# Designing a minibinder against a Nonomuraea 2'-5' RNA ligase family protein

The binder covers a surface built mostly from loops on the target, a 2'-5' RNA ligase family protein from Nonomuraea. Three helices and a C-terminal tail make up the 63-residue minibinder. All structures and effects on binding described here, however plausible, are computed predictions and have not been measured.

Target sequence: MSQTALVVLVPEADAVAGEVRARYDRPGIPAHVTIMYPFLPGIPAADLAALFTPFAAFDATFPTFARRPGLLYLAPASPSPFEALTAAVTRRWPTAIPYGGRYPDPVPHLTIAQDQPDDTFTRIEESLGPRLPIESSVTEITRVTFAAGTWHPDGTFPLNH

Starting binder: SDEFREFLEVFVVAVFKGDEELIRELDEALREFLRENPDASLKEFIEFIWKFVDRKGVKFRPI

Here is the predicted structure of the unmutated complex.
Amino acid sequence: MSQTALVVLVPEADAVAGEVRARYDRPGIPAHVTIMYPFLPGIPAADLAALFTPFAAFDATFPTFARRPGLLYLAPASPSPFEALTAAVTRRWPTAIPYGGRYPDPVPHLTIAQDQPDDTFTRIEESLGPRLPIESSVTEITRVTFAAGTWHPDGTFPLNH
Amino acid sequence: SDEFREFLEVFVVAVFKGDEELIRELDEALREFLRENPDASLKEFIEFIWKFVDRKGVKFRPI
Repeated sequence: MSQTALVVLVPEADAVAGEVRARYDRPGIPAHVTIMYPFLPGIPAADLAALFTPFAAFDATFPTFARRPGLLYLAPASPSPFEALTAAVTRRWPTAIPYGGRYPDPVPHLTIAQDQPDDTFTRIEESLGPRLPIESSVTEITRVTFAAGTWHPDGTFPLNH
Repeated sequence: SDEFREFLEVFVVAVFKGDEELIRELDEALREFLRENPDASLKEFIEFIWKFVDRKGVKFRPI
């Protein structure tokens, strides 16, 4: 039995924040924006490819930190392209609901740290802030599956570019 | 319904991670909930499940 998620990997953010994320978030996934978690296990790769291929590839900028209770993240300057991808997944599979419906207003985000005191978030913002904005080309969706205590890449699905 | 079953399959994998005792307890609670609420919407079903998760103290960490 394995967990599944769909993510956009943002390797430019690992160059900036990889050590901080490893210490304060411990996700087992490289820097990413989650498109859907939890996702249905066992969806054929061809169905995911067909879903994502009509969407244009796009450039993403992460200019600022944002917070929610217990969460420090980078907010994309334009959340709409990420939101469109998530909405397409739920429209195709109505039982794929962001975070199982736990949170009333999920927004696209790149998590830096979770469950730390606010002064730790402030130190992280001060340390990493001079290296913003982070810019990345979003050209594909990656499926990840959880096995043997960590997440593993399990296919990539190109956007239209 | 097929919709409820599909949501449960996704949910159980992500939240309970194979804890068979909790899964059996959830199944019993859901059978009672649906018996008492035969017209429950997917939204009401999801709300019931998260209340169960909270009562059991199960942690869910987003990625």

At the start, the binder's first helix lies across the target's N-terminus, Pro38 to Leu40, and Thr95. Its third helix meets target Gly100 and Arg102, and its tail runs past target Tyr37 and Tyr99 toward Trp151. Each mutant is made from the best design so far and compared with it. Edited residues are always the binder's.

## 1. Positions 42 and 60

With Leu42 to Phe and Phe60 to Val, the mutant scores below the starting design. Phe42 sits more firmly against target Thr95 and Ile97, but binder Phe7 loses Ile97. In the tail, Val60 gives up the ring's packing against target Tyr37 and Tyr99 and only grazes Tyr103. Either edit could be responsible.

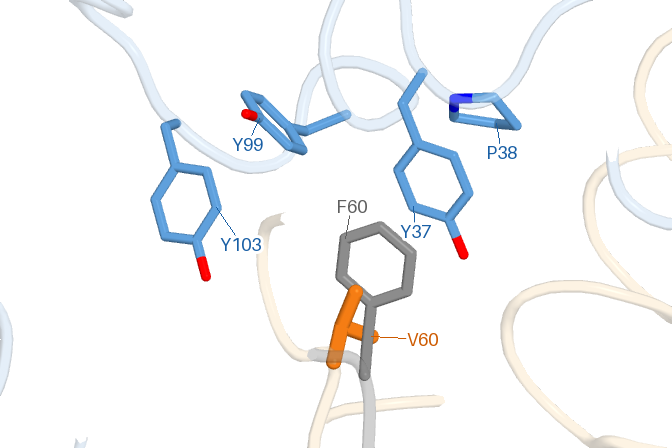
Phe60 to Val near target Tyr37 and Tyr99, with the old side chain gray, the new one orange and target residues blue. Here and below, any dashes link polar atoms that lie close in one sampled model; the text counts only contacts that most of the models share.

## 2. Positions 18, 54 and 60

Gly18 to Ala, Asp54 to Lys and Phe60 to Ala together rank far lower. No reliable pose emerges, so only the old contacts offer clues. Gly18 has no lasting target contact, Asp54 forms a salt bridge with target Arg102, and Phe60 rests on target Tyr37 and Tyr99. Lysine could repel the arginine, while alanine removes the ring.

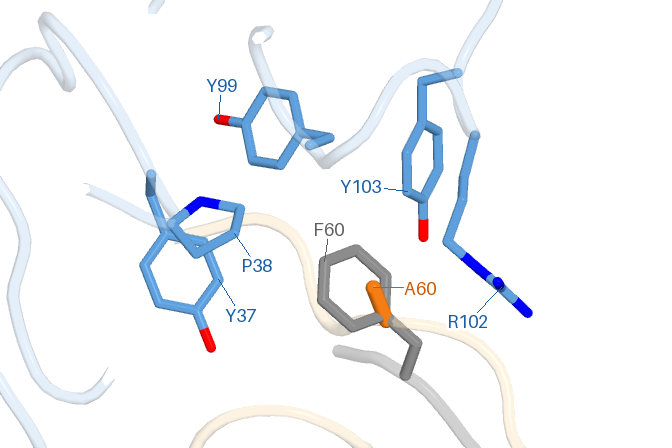
Phe60 to Ala, with target Tyr37, Tyr99 and Arg102.

## 3. Positions 3, 25 and 62

The mutant carrying Glu3 to Asp, Glu25 to Gln and Pro62 to Gly ranks higher and becomes the best design so far. Asp3 still touches target Thr95, and position 25 stays off the interface. Gly62 loses proline's packing on target Tyr99 and Tyr103 but retains the backbone hydrogen bond to Gln114. A more flexible tail may settle better, though the gain cannot be assigned to one edit.

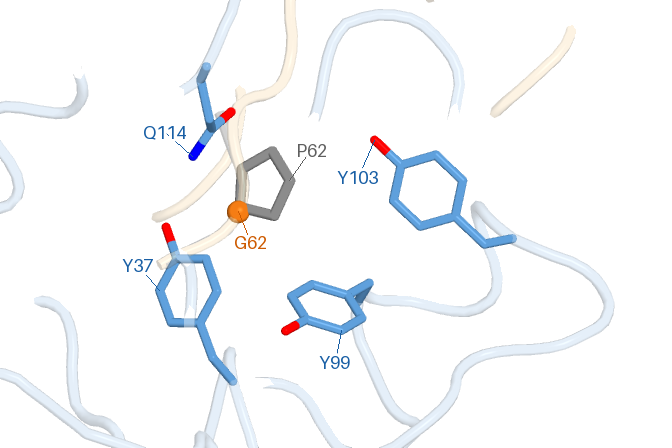
Pro62 to Gly beside target Tyr99, Tyr103 and Gln114.

## 4. Positions 9, 14 and 60

Combining Glu9 to Ser, Ala14 to Glu and Phe60 to Leu scores far below the best design so far. Ser9 lets go of target Met1, and Leu60 keeps Tyr99 but loses Tyr37. Glu14 trades target Pro38 for Gln3 and a hydrogen bond to Tyr37, while binder Arg61 shifts away from target Asp25. A charged side chain may be a poor fit in alanine's small nonpolar spot.

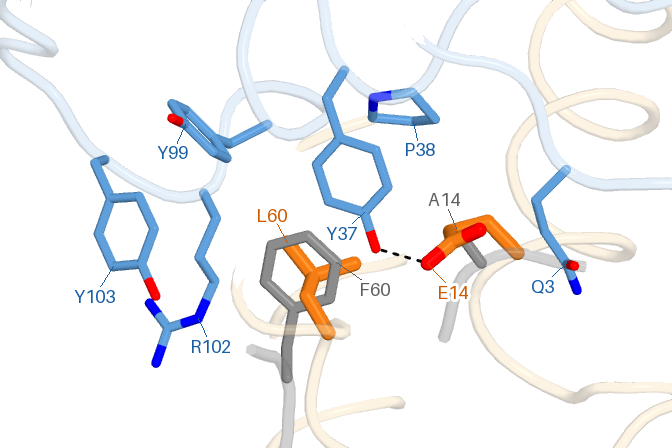
Phe60 to Leu and Ala14 to Glu, around target Gln3, Tyr37, Pro38 and Tyr99.

## 5. Positions 46, 50 and 60

Ile46 to Gln, Trp50 to His and Phe60 to Leu send the mutant much lower in rank. Gln46 only brushes target Ile97, and Leu60 holds both target tyrosines. His50 preserves the hydrogen bond to the target's Gly100 backbone and adds contacts with Gly101 and Arg102. The first helix both gains and loses contacts, leaving no clear explanation, although reduced hydrophobic bulk may contribute.

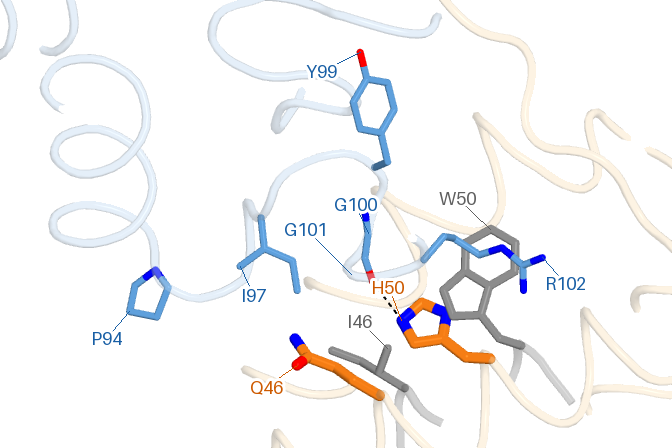
Trp50 to His and Ile46 to Gln, facing target Ile97, Gly100 and Arg102.

## 6. Positions 3 and 13

Asp3 to Glu with Val13 to Leu ranks about level and is not kept. Glu3 sits more loosely on target Thr95, and Leu13 keeps Met1 while losing Ser2 and Gln3. These contacts appear to matter little.

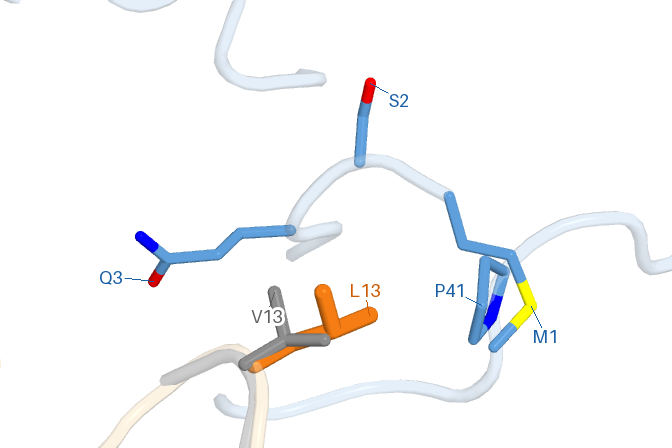
Val13 to Leu near target Met1, Ser2 and Gln3.

## 7. Positions 42 and 61

After Leu42 to His and Arg61 to Ile, the design ranks far lower. His42 loses leucine's light touch on target Pro94 and Ile97. Arg61 makes a salt bridge and a hydrogen bond with target Asp25, and isoleucine can do neither, merely skimming Tyr37 and Gln114. The pair thus puts a polar group by a nonpolar patch and a nonpolar group in polar surroundings.

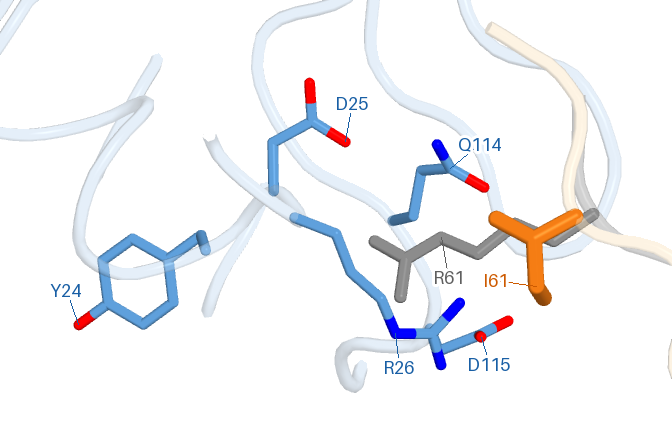
Arg61 to Ile, with target Asp25, Gln114 and Asp115.

## 8. Position 12

Val12 to Asn alone scores above the best design so far and is carried forward. Neither side chain has a persistent contact with the target, so the interface does not explain the gain. A polar residue may simply suit this spot on the first helix.

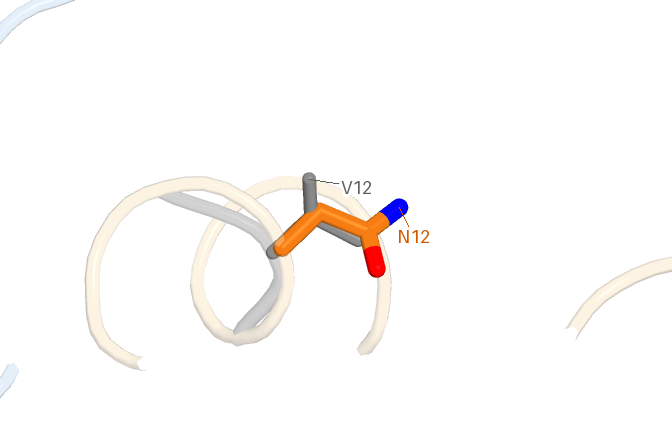
Val12 to Asn, with no target residue close enough to be drawn.

## 9. Positions 7 and 46

Phe7 to Tyr plus Ile46 to Val ranks higher, and both edits are kept. Tyr7 retains the ring's packing on target Ile97 and Gly100, reaches Thr95, and hydrogen-bonds to the Gly100 backbone. Val46 touches the same loop as lightly as isoleucine does, and binder Leu42 now rests on target Thr95. The added hydroxyl is an attractive explanation, but it is not tested alone.

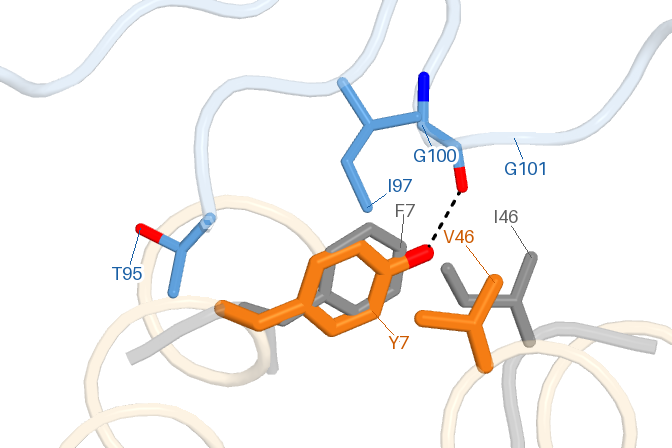
Phe7 to Tyr and Ile46 to Val, along target Thr95, Ile97 and Gly100.

## 10. Positions 6 and 50

A mutant with Glu6 to Phe and Trp50 to Gln scores far below the best design so far. The binder adopts a different pose, with Phe6 near target Leu51 and Arg91, and Gln50 on Phe55 and Ala56. Glu6's hydrogen bond to target Thr95 is gone, as is Trp50's hold on Gly100 and Arg102. One or both probably help set the original pose.

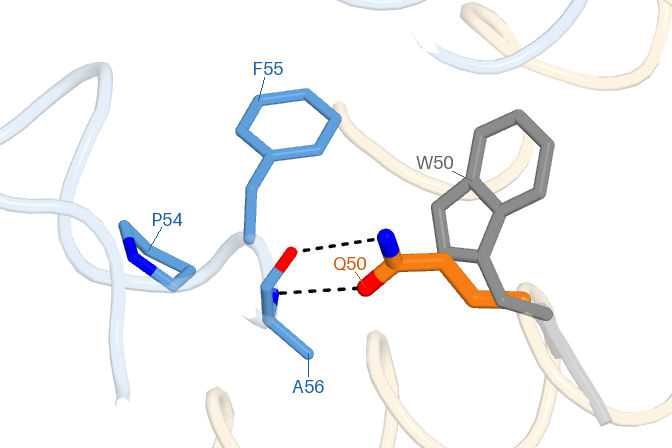
Trp50 to Gln near target Pro54, Phe55 and Ala56, with the old binder laid onto the new pose.

## 11. Position 42

On its own, Leu42 to His ranks lower. Leucine lies against target Thr95, whereas histidine only grazes Ile97. Binder Val46 moves onto target Gly101 without making up the difference. Leucine's nonpolar shape seems the better match here.

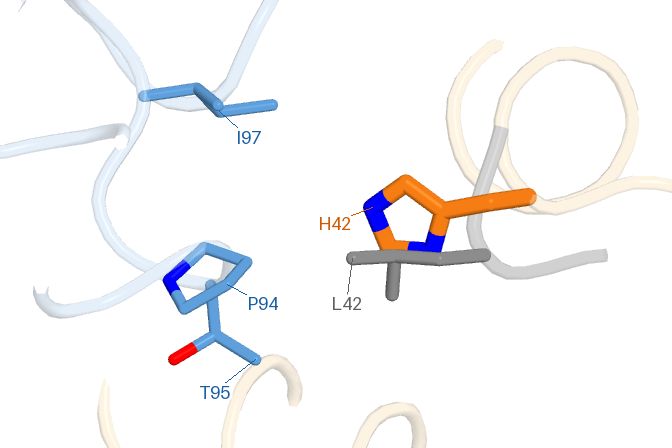
Leu42 to His near target Pro94, Thr95 and Ile97.

## 12. Positions 3 and 61

Asp3 to Glu and Arg61 to Lys leave the ranking essentially unchanged, and neither is adopted. Glu3 maintains the contact with target Thr95. Lys61 leaves target Asp25 and Gln114, lying against Arg26 and forming a salt bridge with Asp115. The particular charge pairing looks negotiable.

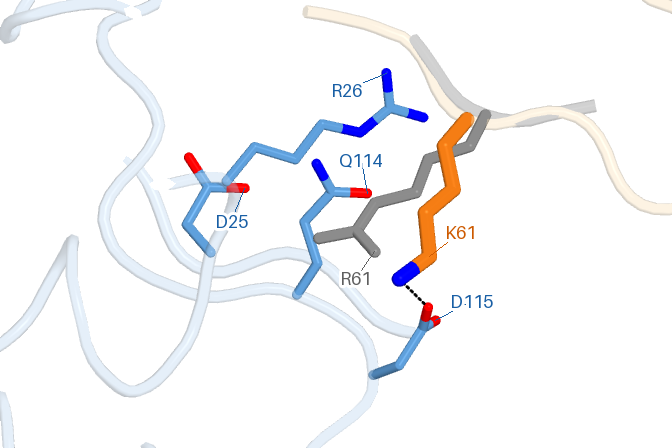
Arg61 to Lys among target Asp25, Arg26, Gln114 and Asp115.

## 13. Positions 6, 60 and 61

Together, Glu6 to Ile, Phe60 to Tyr and Arg61 to Asp score below the best design so far. Ile6 cannot hydrogen-bond to target Thr95 and barely reaches Leu40. Tyr60 keeps phenylalanine's partners, target Tyr37, Tyr99 and Arg102, while Asp61 forfeits the bonds to Asp25. Polar contacts are lost in two places, and their costs cannot be separated here.

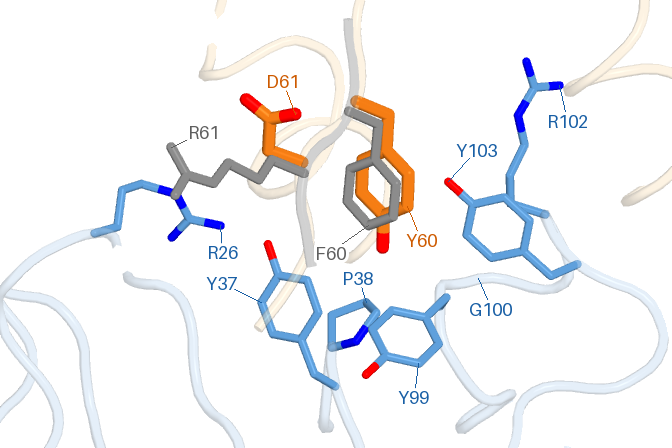
Phe60 to Tyr and Arg61 to Asp, with target Arg26, Tyr37, Tyr99 and Arg102.

## 14. Position 60

Phe60 to Ala by itself ranks lower. The methyl group no longer reaches target Tyr37 or Tyr99 and only brushes Arg102 and Tyr103. Binder Ile63 picks up target Ala5, but that apparently cannot replace a ring packed against two tyrosines.

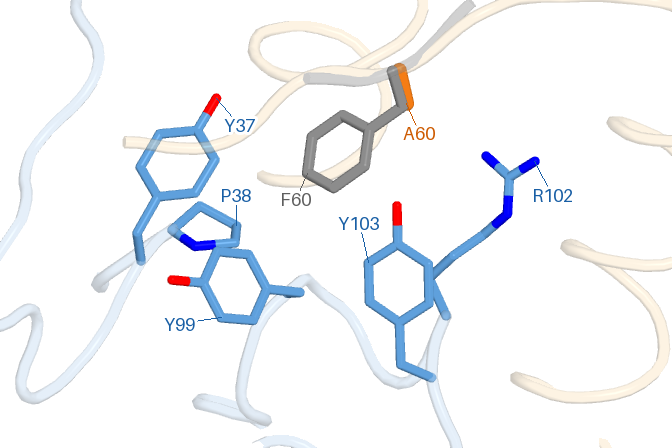
Phe60 to Ala opposite target Tyr37, Tyr99, Arg102 and Tyr103.

## 15. Positions 54 and 61

With Asp54 to Glu and Arg61 to Asp, the mutant scores about even, so the best design so far stays. The salt bridges to target Arg102 and Asp25 both disappear, suggesting that neither is essential. This casts more suspicion on the edits at positions 6 and 60 in mutant 13.

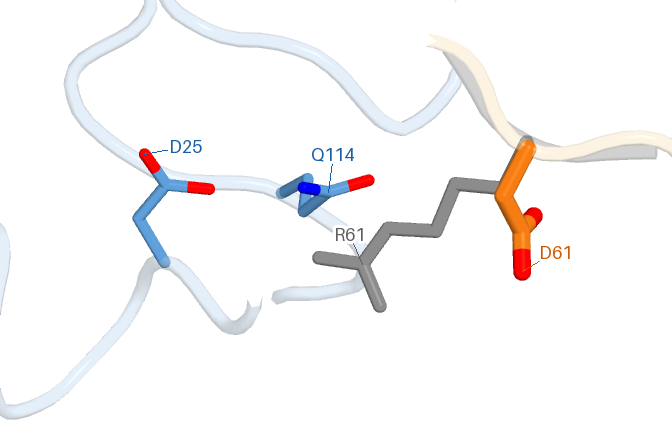
Arg61 to Asp near target Asp25 and Gln114.

## 16. Position 10

The single edit Val10 to Ser ranks far lower. Valine nestles against target Pro38 and Leu40, while serine makes only glancing contact with Pro38, Phe39 and Pro41. The smaller, polar side chain probably leaves this hydrophobic patch poorly covered.

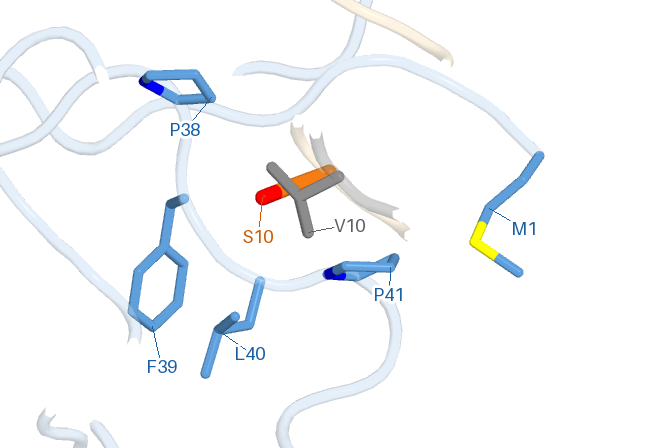
Val10 to Ser against target Pro38, Phe39, Leu40 and Pro41.

## 17. Positions 7 and 42

Tyr7 to Phe with Leu42 to Thr scores below the best design so far. Phe7 keeps target Ile97 and Gly100 but loses Thr95 and the hydrogen bond. Thr42 also comes away from Thr95, and binder Phe60 loses target Arg102. This fits a role for the tyrosine hydroxyl, though losing leucine could account for the drop too.

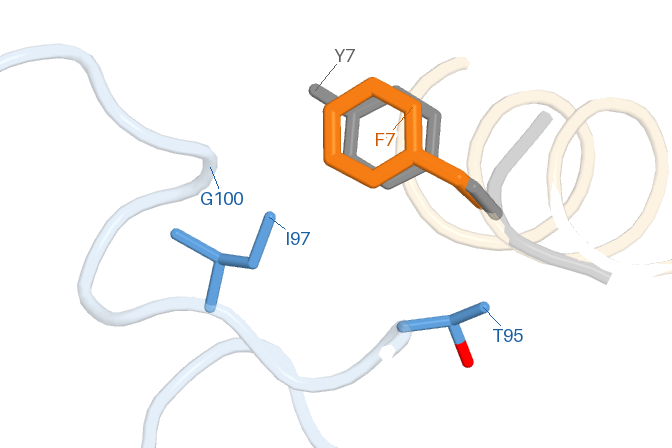
Tyr7 to Phe beside target Thr95, Ile97 and Gly100.

## What this target wants from a binder

The best design overall is mutant 9, which ranks far higher than the start and has a confidently predicted interface. It carries Glu3 to Asp, Phe7 to Tyr, Val12 to Asn, Glu25 to Gln, Ile46 to Val and Pro62 to Gly.

Final binder: SDDFREYLEVFNVAVFKGDEELIRQLDEALREFLRENPDASLKEFVEFIWKFVDRKGVKFRGI

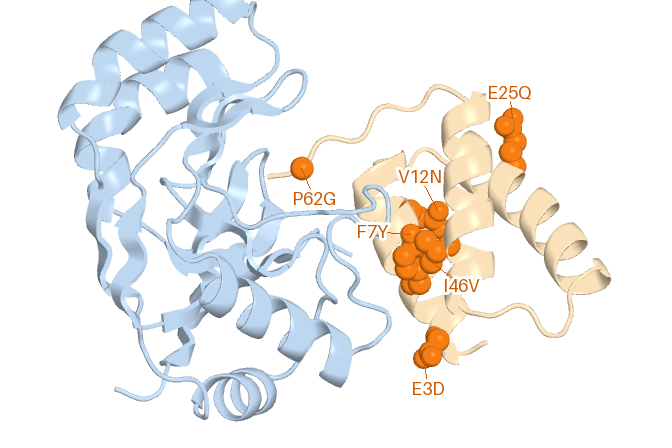
The final complex, with the target pale blue, the binder pale orange and side chains that differ from the start as orange spheres.

The predictions favor well-fitted nonpolar packing. Single edits support binder Val10 against target Pro38 and Leu40, Phe60 against Tyr37 and Tyr99, and Leu42 against Thr95. They also favor asparagine over valine at position 12, away from the target.

Evidence from combined edits is less direct. It favors binder Tyr7 and Trp50, which pair aromatic packing with hydrogen bonds to the target's Gly100 backbone, along with Glu6 bonded to target Thr95 and a small Ala14 by Pro38. Binder Ile63 contacts target Ile29, Tyr37 and Trp151 but is never varied.

Binder positions 3, 13, 54 and 61 tolerate some substitutions, and the salt bridges appear dispensable, though Lys54 and Ile61 occur only in mutants that rank far lower. The predictions argue most clearly against a small polar side chain at position 10, histidine at 42 and removing the ring at 60.